Target, Elicitin from Lagenidium giganteum: MKLSVVTFAAIGLMASGIHAWSEEPCVFFERNKITRALTKLWGNSDVVACSNDSGYDITTASAGPTDEQLRNMCELDACKRVIKFIVSKDLPDCVFTTPSGVAKNMKGEAADFGPTCDALK

Starting binder, a nanobody, numbered like the target straight along its chain: QVQLVESGGGLVQPGGSLRLSCVDSRSNSSYIFMNWYRQAPGKERELVAALYFERYTEYADSVKGRFTISRDNAKNTVYLQMRDLKPEDTAVYYCNLFGFDDDDDDPWGQGTQVTVSS

Co-folded model of the target and the binder:
């Protein structure tokens, strides 16, 4: 059984003065919490739709989305619902490394998605 | 509603061993995350062992090499084998089991007391 990790662009956002996300690696209980939350997305129809329609395969990606893929994600309701779900989980503020080696602060990436999309309009 | 029953605790001397058991009386064997936590008096509950996808294990540094989490699928039971017990292992131990569809707000069981005293 493979665990696919939902990944989002590492975006060079200009800080709006609200948050600086942690760069510290997640510790054991933090990784446990994140893994539990993300497996609720395994096989989720919105995750599948977001991946297919944006051109960014969240389940297999070894890097963040391209700028074009990110713009596509900003336009897709399925992607927005996935982000809203992740935000609702109140994940720990730490750097989670996927089995494929992608290191991301999942809380920060999800929280910054909305502002990032707004900046692209 | 899920009901988890922890058992197997007791009074043991330093260096001793205990095996804790966790049984779900309404089990459907779809669990993919199995965890053991402990809470000592006056301390926050801490995660001590995890079993992911019935295969991958992870442990808190304080118990690594001494504790082993496992599952007996035939009995639908999760175990925590504790060896070389120390006074700092004294706590109430709780299990927590999750499937794909379980809520994040699962209630805790009553736990099982482990006391390590000379």
């Amino acid at each position: 059984m493979k665990l696919s990790v939902v990944t989002f662009a590492a975006i060079g956002l200009m800080a709006s003065g609200i948050h600086a996300w942690s760069e510290e690696p997640c510790v054991f209980f933090e990784r446990n919490k994140i893994t539990r939350a993300l497996t609720k997305l395994w096989g989720n129809s919105d995750v599948v739709a977001c991946s297919n329609d944006s051109g960014y395969d969240i389940t297999t990606a070894s890097a963040g989305p391209t700028d074009e893929q990110l713009r596509n994600m900003c336009e897709l309701d399925a992607c927005k619902r996935v982000i809203k779900f992740i935000v609702s989980k109140d994940l720990p503020d730490c750097v989670f490394t996927t089995p494929s080696g992608v290191a991301k602060n999942m809380k920060g990436e999800a929280a910054d998605f909305g502002p990032t999309c707004d900046a692209l309009k | 509603q899920v009901q988890l029953v922890e058992s197997g605790g007791g009074l043991v001397q330093p260096g001793g061993s205990l095996r804790l058991s966790c049984v779900d009386s309404r089990s459907n064997s779809s669990y993919i995350f199995m965890n053991w936590y402990r809470q000592a008096p006056g301390k926050e509950r801490e995660l001590v062992a995890a079993l992911y996808f019935e295969r991958y294990t992870e442990y808190a540094d304080s118990v690594k090499g001494r504790f082993t989490i496992s599952r007996d699928n035939a009995k639908n039971t999760v175990y925590l084998q504790m060896r070389d017990l120390k006074p700092e292992d004294t706590a109430v131990y709780y299990c927590n089991l999750f499937g794909f569809d379980d809520d994040d707000d699962d209630p805790w069981g009553q736990g099982t007391q482990v006391t390590v005293s000379s």

Every structure and every verdict on binding below is a computer prediction; none comes from an assay.

## Mutant 1: Asp102→Glu

Asp102 sits in the binder's CDR3, where its backbone hydrogen-bonds to the target's Lys40. The replacement keeps the negative charge and lengthens the side chain by one carbon.

The predicted effect is neutral, and the starting design remains the incumbent. Glu102 only grazes Lys40, and the backbone hydrogen bond is no longer seen. The likely reason for so little change is that the acid near a lysine is preserved.

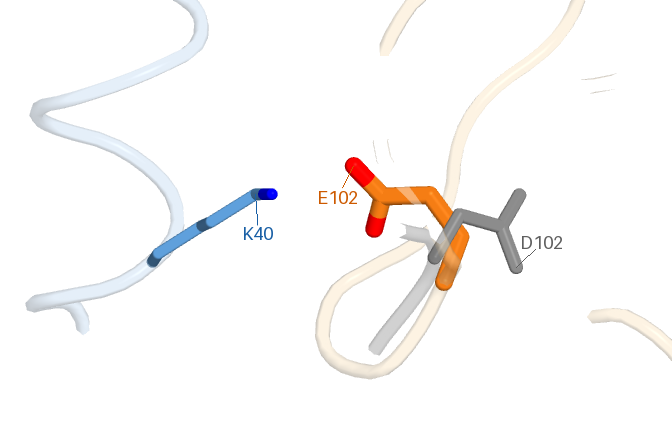
Binder Asp102→Glu beside the target's Lys40, with the old side chain in gray, the new one in orange and the target residue in blue. In every panel, a dashed line is a polar contact in that particular model; the description keeps to bonds found in a majority of the models.

## Mutant 2: Phe53→Trp and Phe100→Leu

Two hydrophobic residues change together. Phe53, in CDR2, has only a marginal contact with the target's Thr39. Phe100, in CDR3, lies against the target's Trp42.

The pair is predicted to be harmless but no improvement, so the incumbent stays. Trp53 now rests on Thr39, while Leu100 leaves Trp42 and also settles against Thr39. One contact grows as another is lost, which may be why the two roughly balance; the pair cannot show what either replacement does alone.

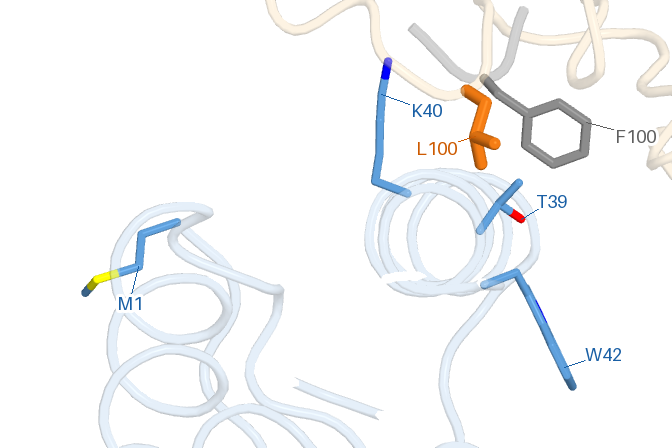
Binder Phe100→Leu, with the target's Met1, Thr39, Lys40 and Trp42.

## Mutant 3: Asp103→Glu

Asp103, also in CDR3, lightly touches the target's Arg36 and Lys40. As at position 102, the replacement swaps one acid for a longer one.

By the model, this mutant is neither more nor less likely to bind, and the incumbent is unchanged. Glu103 keeps a slight contact with Lys40 and loses the one with Arg36. The old residue had little hold on the target, so there was probably little to lose.

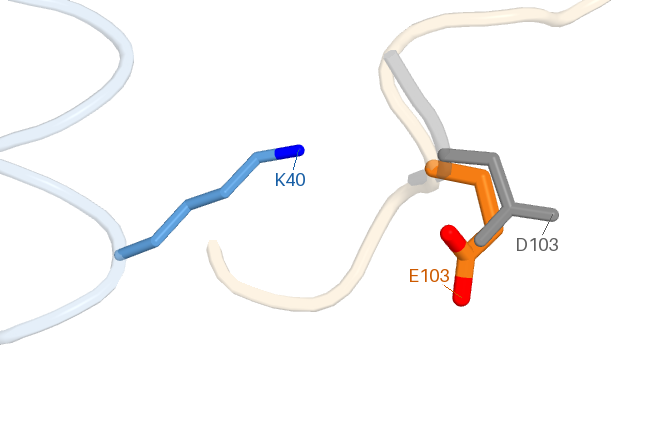
Binder Asp103→Glu near the target's Lys40.

## Mutant 4: Asp104→Gln

Asp104 looks more important on paper: this CDR3 acid forms salt bridges with three target residues, Arg36, Lys40 and Lys89. Glutamine is polar but carries no charge, so it cannot form them.

Even so, the replacement is predicted to be harmless, with no gain, and the incumbent holds. Gln104 merely brushes Arg36. The contacts alone would suggest a loss; perhaps the neighboring acids, Asp102 and Asp103, supply enough negative charge for this basic patch.

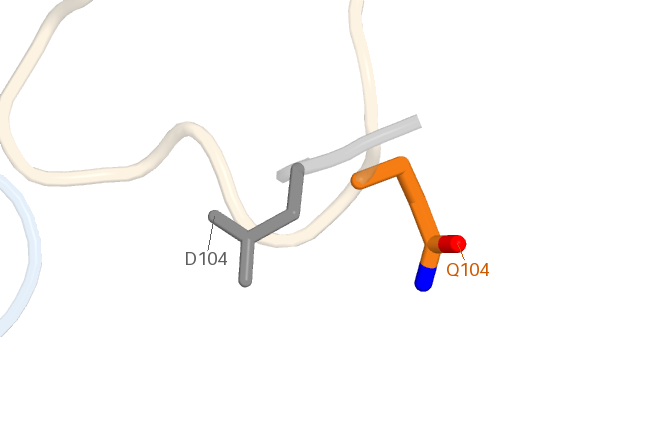
Binder Asp104→Gln, with the old binder laid onto the new pose and no target residue close enough to be drawn.

## Mutant 5: Tyr59→Thr

Tyr59 lies toward the end of CDR2 and makes slight contact with the target's Phe28. Threonine is much smaller and has no aromatic ring.

The predicted effect is nil, and the incumbent stays. Thr59 touches Phe28 as lightly as the tyrosine did, which suggests that the large ring was contributing little here.

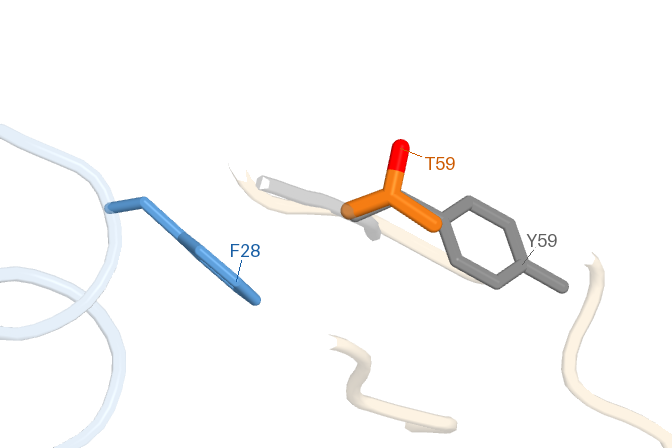
Binder Tyr59→Thr beside the target's Phe28.

## Mutant 6: Tyr52→Phe, Asp103→Asn and Asp104→Gln

Tyr52, in CDR2, lies against the target's Asn32 and hydrogen-bonds to it; phenylalanine keeps the ring but drops the hydroxyl. The other two replacements remove acids that face the target's basic patch, where Asp103 has slight contacts and Asp104 has its salt bridges.

This mutant is predicted to bind worse, and the incumbent is kept. Its modelled pose is too uncertain for new contacts to be read. Asp104→Gln was harmless alone, so the trouble probably lies in the other replacements or in the combination. Losing two negative charges at once beside Arg36 and Lys40 is one plausible cause.

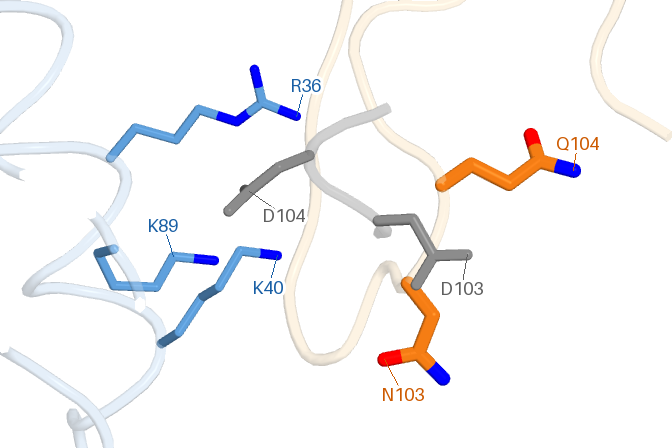
Binder Asp103→Asn and Asp104→Gln, laid onto the earlier design's pose, with the target's Arg36, Lys40 and Lys89.

## Mutant 7: Glu58→Met

Glu58, in CDR2, does two jobs: it lies against the target's Phe28 and forms a salt bridge with the target's Arg31. Methionine is similar in length and could still suit Phe28, but it has no charge.

The replacement is predicted to be very harmful, and the incumbent stays. No reliable pose emerges, so the new contacts are unknown. As this is a single change, the loss belongs to position 58, and the missing partner for Arg31 is the likely reason.

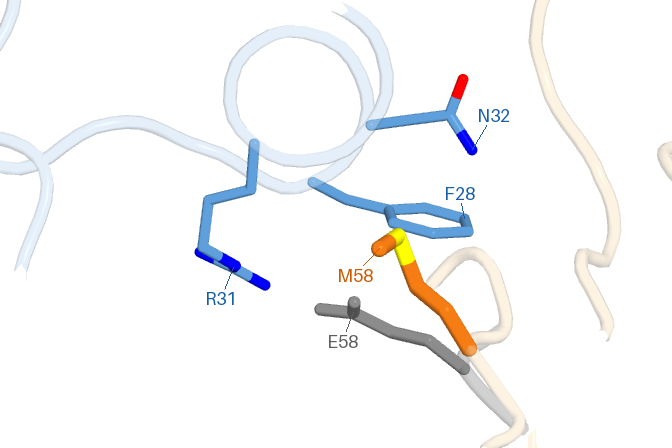
Binder Glu58→Met, laid onto the earlier design's pose, with the target's Phe28, Arg31 and Asn32.

## Mutant 8: Phe33→Leu

Phe33, in CDR1, reaches three target residues: Thr35, Arg36 and Thr39. Leucine is still hydrophobic but smaller, and it lacks the ring.

This mutant is predicted to bind better, and it becomes the incumbent. Leu33 is left in contact with Arg36 alone, so the contact list does not explain the gain. A less bulky side chain may simply fit better at this spot.

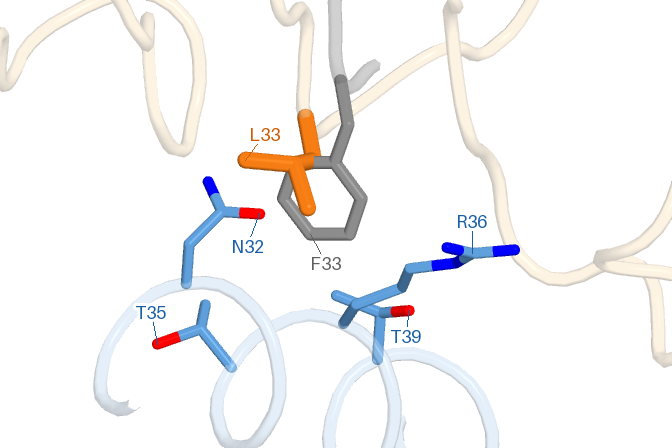
Binder Phe33→Leu, with the target's Asn32, Thr35, Arg36 and Thr39.

## Mutant 9: Tyr52→Trp, Phe98→Arg and Asp104→Asn

In the incumbent, Tyr52 hydrogen-bonds to the target's Asn32 and lies against Asn32 and Thr35. Phe98, in CDR3, rests on the target's Arg36. Asp104 forms salt bridges with Arg36 and Lys40.

The mutant is less likely to bind, by the model, and the incumbent remains. Trp52 reaches Thr35, Phe96 and Pro99 on the target but loses the hydrogen bond, and Asn104 has no steady partner. Arg98 still lies against Arg36, now with like charges close together there and at Lys40. That repulsion is a reasonable suspect, though the three changes are not separated.

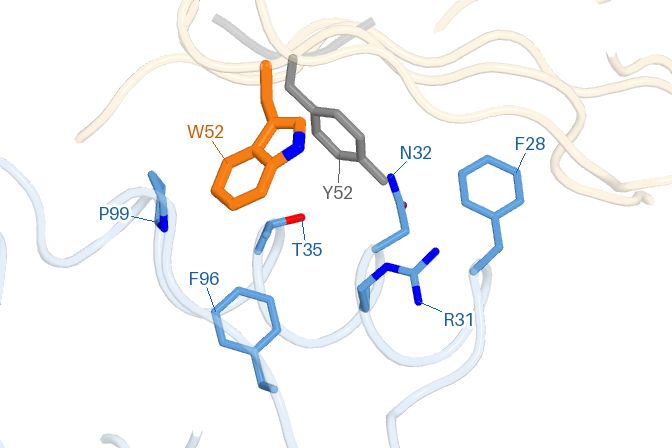
Binder Tyr52→Trp, with the target's Phe28, Arg31, Asn32, Thr35, Phe96 and Pro99.

## Mutant 10: Asn35→His, Asp102→Asn and Asp105→Arg

Asn35, in CDR1, hydrogen-bonds to the target's Asn32. Asp102 has only a faint contact with Lys40 in this incumbent, and Asp105, further along CDR3, has no steady target contact.

The predicted effect is strongly negative, so the incumbent stays. Yet His35 keeps the bond to Asn32 and adds contact with Arg36, and the backbone of Asn102 hydrogen-bonds to Lys40. Elsewhere, Leu47 and Ala50 lose contacts with the target's Phe29 and Phe28. Two acids have gone and a positive charge has arrived near a basic surface, which may contribute, but no single replacement can be blamed.

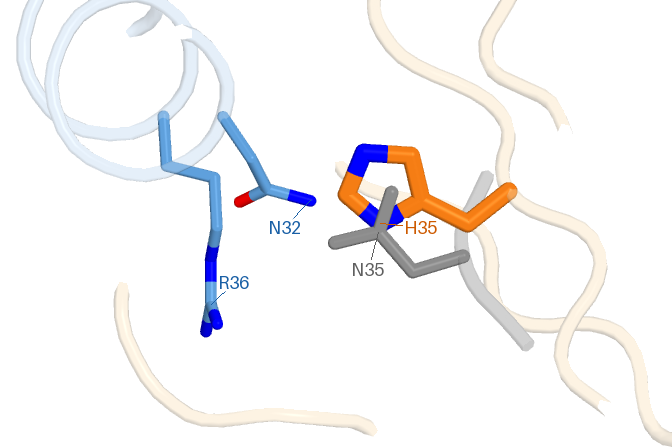
Binder Asn35→His, with the target's Asn32 and Arg36.

## Mutant 11: Glu58→Asp and Gly99→Ser

Glu58 still lies against the target's Phe28 and pairs with Arg31. Its replacement is a shorter acid. Gly99, in CDR3, lightly touches the target's Thr39 and Lys40.

The pair is predicted to make no real difference, and the incumbent is retained. Asp58 preserves both the Phe28 contact and the Arg31 salt bridge, while the backbone of Ser99 hydrogen-bonds to Lys40. Keeping the negative charge probably matters more at position 58 than keeping the exact length.

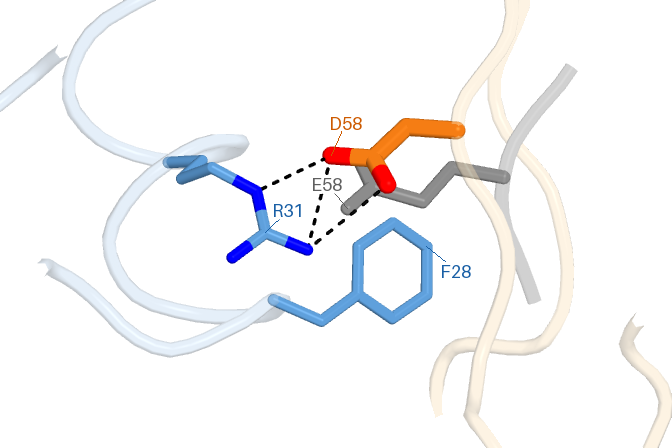
Binder Glu58→Asp, with the target's Phe28 and Arg31.

## Mutant 12: Tyr52→Phe, Phe53→Trp and Glu58→Ser

All three replacements are in CDR2. Tyr52 holds the target's Asn32 and also lies against Thr35; Phe53 rests on Thr35; Glu58 keeps its contact with Phe28 and its salt bridge with Arg31. Serine is small, polar and uncharged.

This mutant is predicted to bind far worse, and the incumbent stands. Phe52 touches Thr35 and Pro99, Trp53 reaches Trp42 and Pro99, and Ser58 still meets Phe28. What disappears is the salt bridge to Arg31, along with the hydrogen bond from Tyr52. The lost charge at 58 is the stronger suspect, given Glu58→Met, but this trio does not prove it.

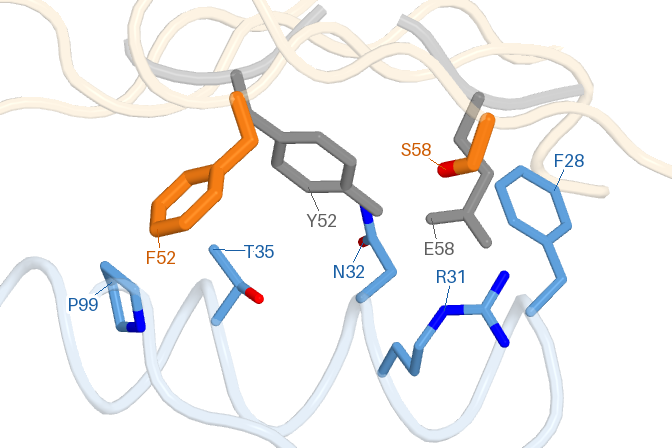
Binder Tyr52→Phe and Glu58→Ser, with the target's Phe28, Arg31, Asn32, Thr35 and Pro99.

## Mutant 13: Tyr52→Phe and Arg55→Thr

Tyr52 again gives up the hydroxyl behind its hydrogen bond to the target's Asn32. Arg55, in CDR2, has no steady contact with the target.

The two replacements together are predicted to be harmless rather than helpful, so the incumbent is not displaced. Phe52 keeps its place against Thr35, and Thr55 is as unengaged as the arginine was. The aromatic ring at 52 may be carrying more of the load than the hydroxyl.

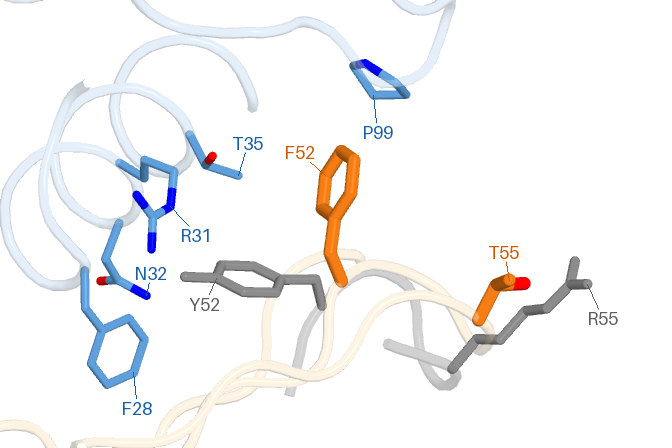
Binder Tyr52→Phe and Arg55→Thr, with the target's Phe28, Arg31, Asn32, Thr35 and Pro99.

## Mutant 14: Ile32→Leu, Tyr52→Phe and Glu58→Asp

Ile32, in CDR1, lies against the target's Thr39, and leucine is a hydrophobic residue of the same size. Tyr52 and Glu58 have the contacts already described, with Asn32 and Thr35 for the first and Phe28 and Arg31 for the second.

The trio is predicted to be helpful, and this mutant is the new incumbent. Leu32 touches both Thr39 and Trp42, Phe52 meets Thr35 and Leu38, and Asp58 keeps its salt bridge. Nearby, Phe53 now rests on Trp42 and Tyr56 on Pro99. More hydrophobic contact, with the acid retained, is a likely reason; the share of each replacement is unknown.

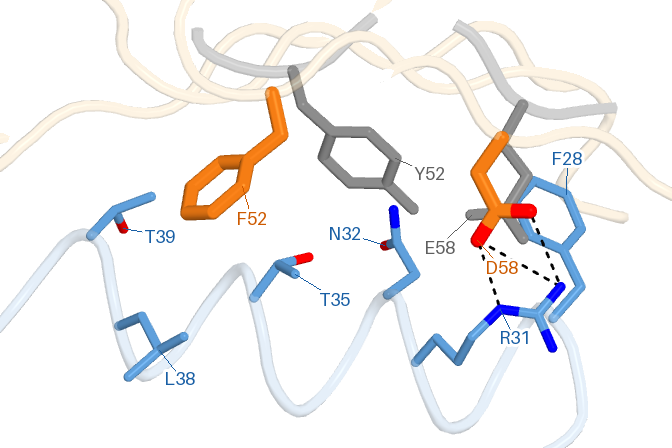
Binder Tyr52→Phe and Glu58→Asp, with the target's Phe28, Arg31, Asn32, Thr35, Leu38 and Thr39.

## Mutant 15: Leu33→Glu, Tyr56→Trp and Tyr59→Ile

Leu33 lies against the target's Arg36, where an acid could in principle find a partner. Tyr56, in CDR2, rests on the target's Pro99, and Tyr59 barely meets Phe28.

The predicted effect is heavily negative, and the incumbent stays. Glu33 does form a salt bridge with Arg36 and a hydrogen bond to Thr39, while Trp56 keeps Pro99. But Asn35 loses its hydrogen bond to Asn32, and Ala50 and Phe52 lose contacts with Phe28 and Leu38. A charge in a place that had favored a hydrophobic residue may be costly, though three changes are mixed here.

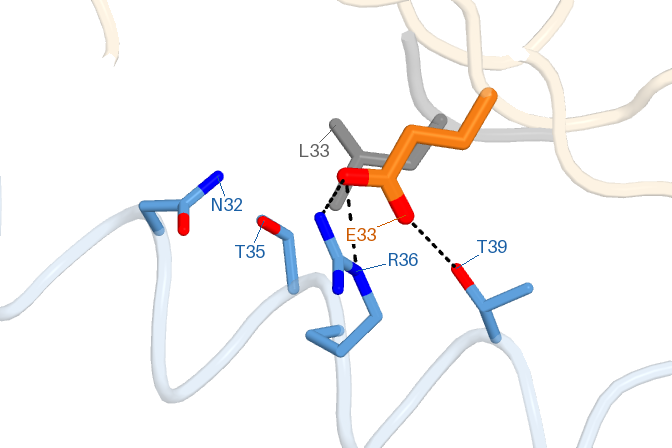
Binder Leu33→Glu, with the target's Asn32, Thr35, Arg36 and Thr39.

## Mutant 16: Asn35→Ser

Asn35 changes alone this time. It hydrogen-bonds to the target's Asn32, and serine is also polar but shorter.

The mutant is far less likely to bind, by the model, and the incumbent is unchanged. The pose is too poorly defined to show what Ser35 touches. The shorter side chain probably cannot replace asparagine's hold on Asn32.

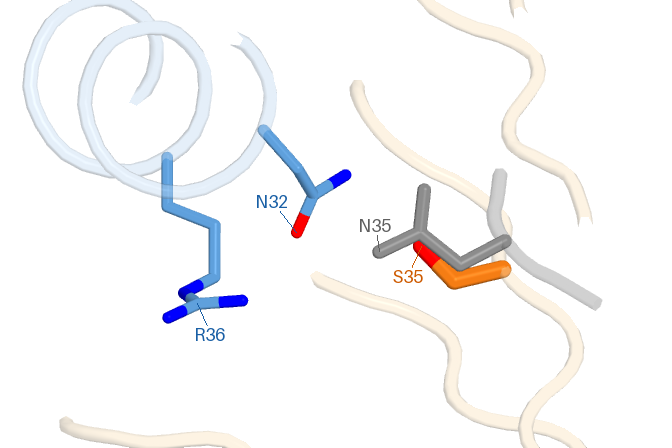
Binder Asn35→Ser, with the target's Asn32 and Arg36.

## Mutant 17: Phe53→Leu and Asp102→Arg

Phe53 lies against the target's Trp42. Asp102 hydrogen-bonds through its backbone to the target's Lys40, and its replacement reverses the charge.

The pair is predicted to bind better and takes over as the incumbent. Leu53 stays on Trp42, and the backbone of Arg102 keeps its bond to Lys40. Phe52 also gains Pro99, and the backbones of Phe100 and the target's Thr39 now hydrogen-bond, while Ala50 loses Phe28. Because the Lys40 bond comes from the backbone, it may tolerate the new side chain; which replacement brings the gain is unresolved.

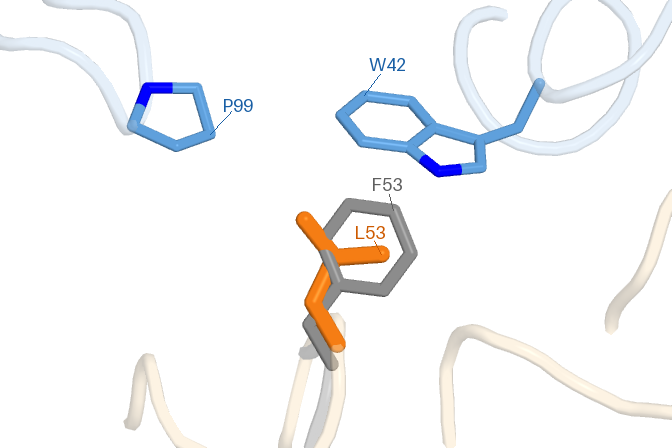
Binder Phe53→Leu, with the target's Trp42 and Pro99.

## Mutant 18: Tyr56→Phe, Asp58→Tyr and Tyr59→Phe

Tyr56 rests on the target's Pro99, Asp58 touches Phe28 and pairs with Arg31, and Tyr59 makes only slight contact with Phe28. All three positions become aromatic residues without charge.

This mutant is predicted to bind much worse, so the incumbent remains. No trustworthy pose shows the new contacts. Loss of the acid facing Arg31 is the likeliest cause, in line with Glu58→Met, but the other two changes are not cleared.

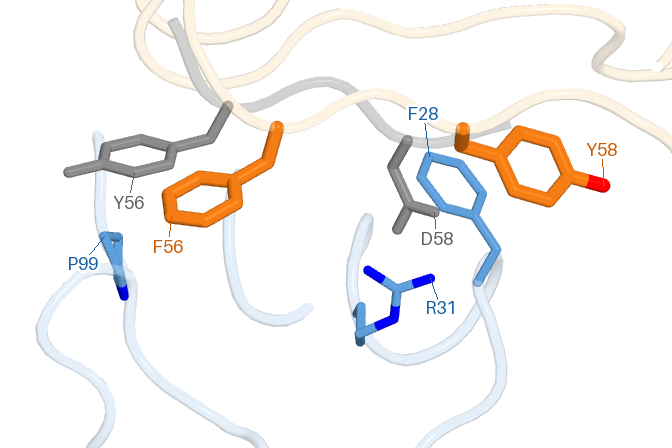
Binder Tyr56→Phe and Asp58→Tyr, with the target's Phe28, Arg31 and Pro99.

## Mutant 19: Leu32→Ile, Leu33→Phe and Asp58→Leu

Leu32 lies against the target's Thr39 and Trp42, and Leu33 against Thr35 and Arg36. Both replacements there restore residues of the starting design. Asp58, with its Phe28 contact and Arg31 salt bridge, becomes hydrophobic.

The combination is predicted to be severely harmful, and the incumbent is kept. The new contacts cannot be read with confidence. The starting design carried Ile32 and Phe33 together with an acid at 58, so the loss of that acid is the leading suspect.

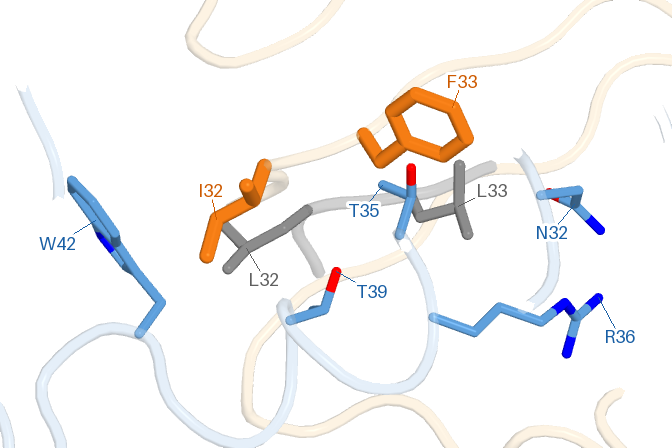
Binder Leu32→Ile and Leu33→Phe, with the target's Asn32, Thr35, Arg36, Thr39 and Trp42.

## The best design and what this target wants

The best design overall is the Phe53→Leu, Asp102→Arg mutant. It differs from the start at six positions (Leu32, Leu33, Phe52, Leu53, Asp58 and Arg102) and is predicted to bind far better, with moderate confidence in its modelled interface.

Final binder: QVQLVESGGGLVQPGGSLRLSCVDSRSNSSYLLMNWYRQAPGKERELVAALFLERYTDYADSVKGRFTISRDNAKNTVYLQMRDLKPEDTAVYYCNLFGFDRDDDDPWGQGTQVTVSS

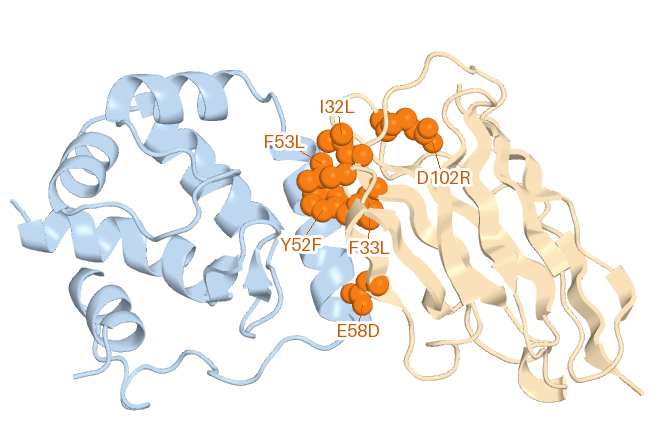
The whole final complex, with the target in pale blue, the binder in pale orange and the side chains that differ from the start as orange spheres.

The predictions favor a binder that answers the target's Arg31 with an acid at position 58. Aspartate and glutamate both serve; methionine alone is very harmful, and every mutant with serine, tyrosine or leucine there also does far worse, though in company with other changes. Position 35 wants asparagine, facing the target's Asn32. Serine alone fails badly, and histidine fails within a trio.

Around these polar anchors, the surface favors hydrophobic side chains. Leucine at 33 is the clearest single gain, and glutamate there belongs to a failed trio. Leucine at 32 and 53, near Trp42, and phenylalanine at 52, near Thr35, Leu38 and Pro99, all appear in improved mutants, but their separate effects are unknown. Tyr56 on Pro99 is best left alone, since both mutants that alter it fail, again with other changes present.

In CDR3, the target's Arg36 and Lys40 make added positive charge at 98 a doubtful choice, yet arginine at 102 is accepted in the best design. Single changes at 102, 103 and 104 have little predicted effect, so the salt bridges of Asp104 look less decisive than they appear. Removing several acids at once is riskier. Position 59 tolerates threonine and offers little to gain. The prudent course is to hold 35 and 58 fixed, keep 33 hydrophobic, and test the paired changes at 53 and 102 separately.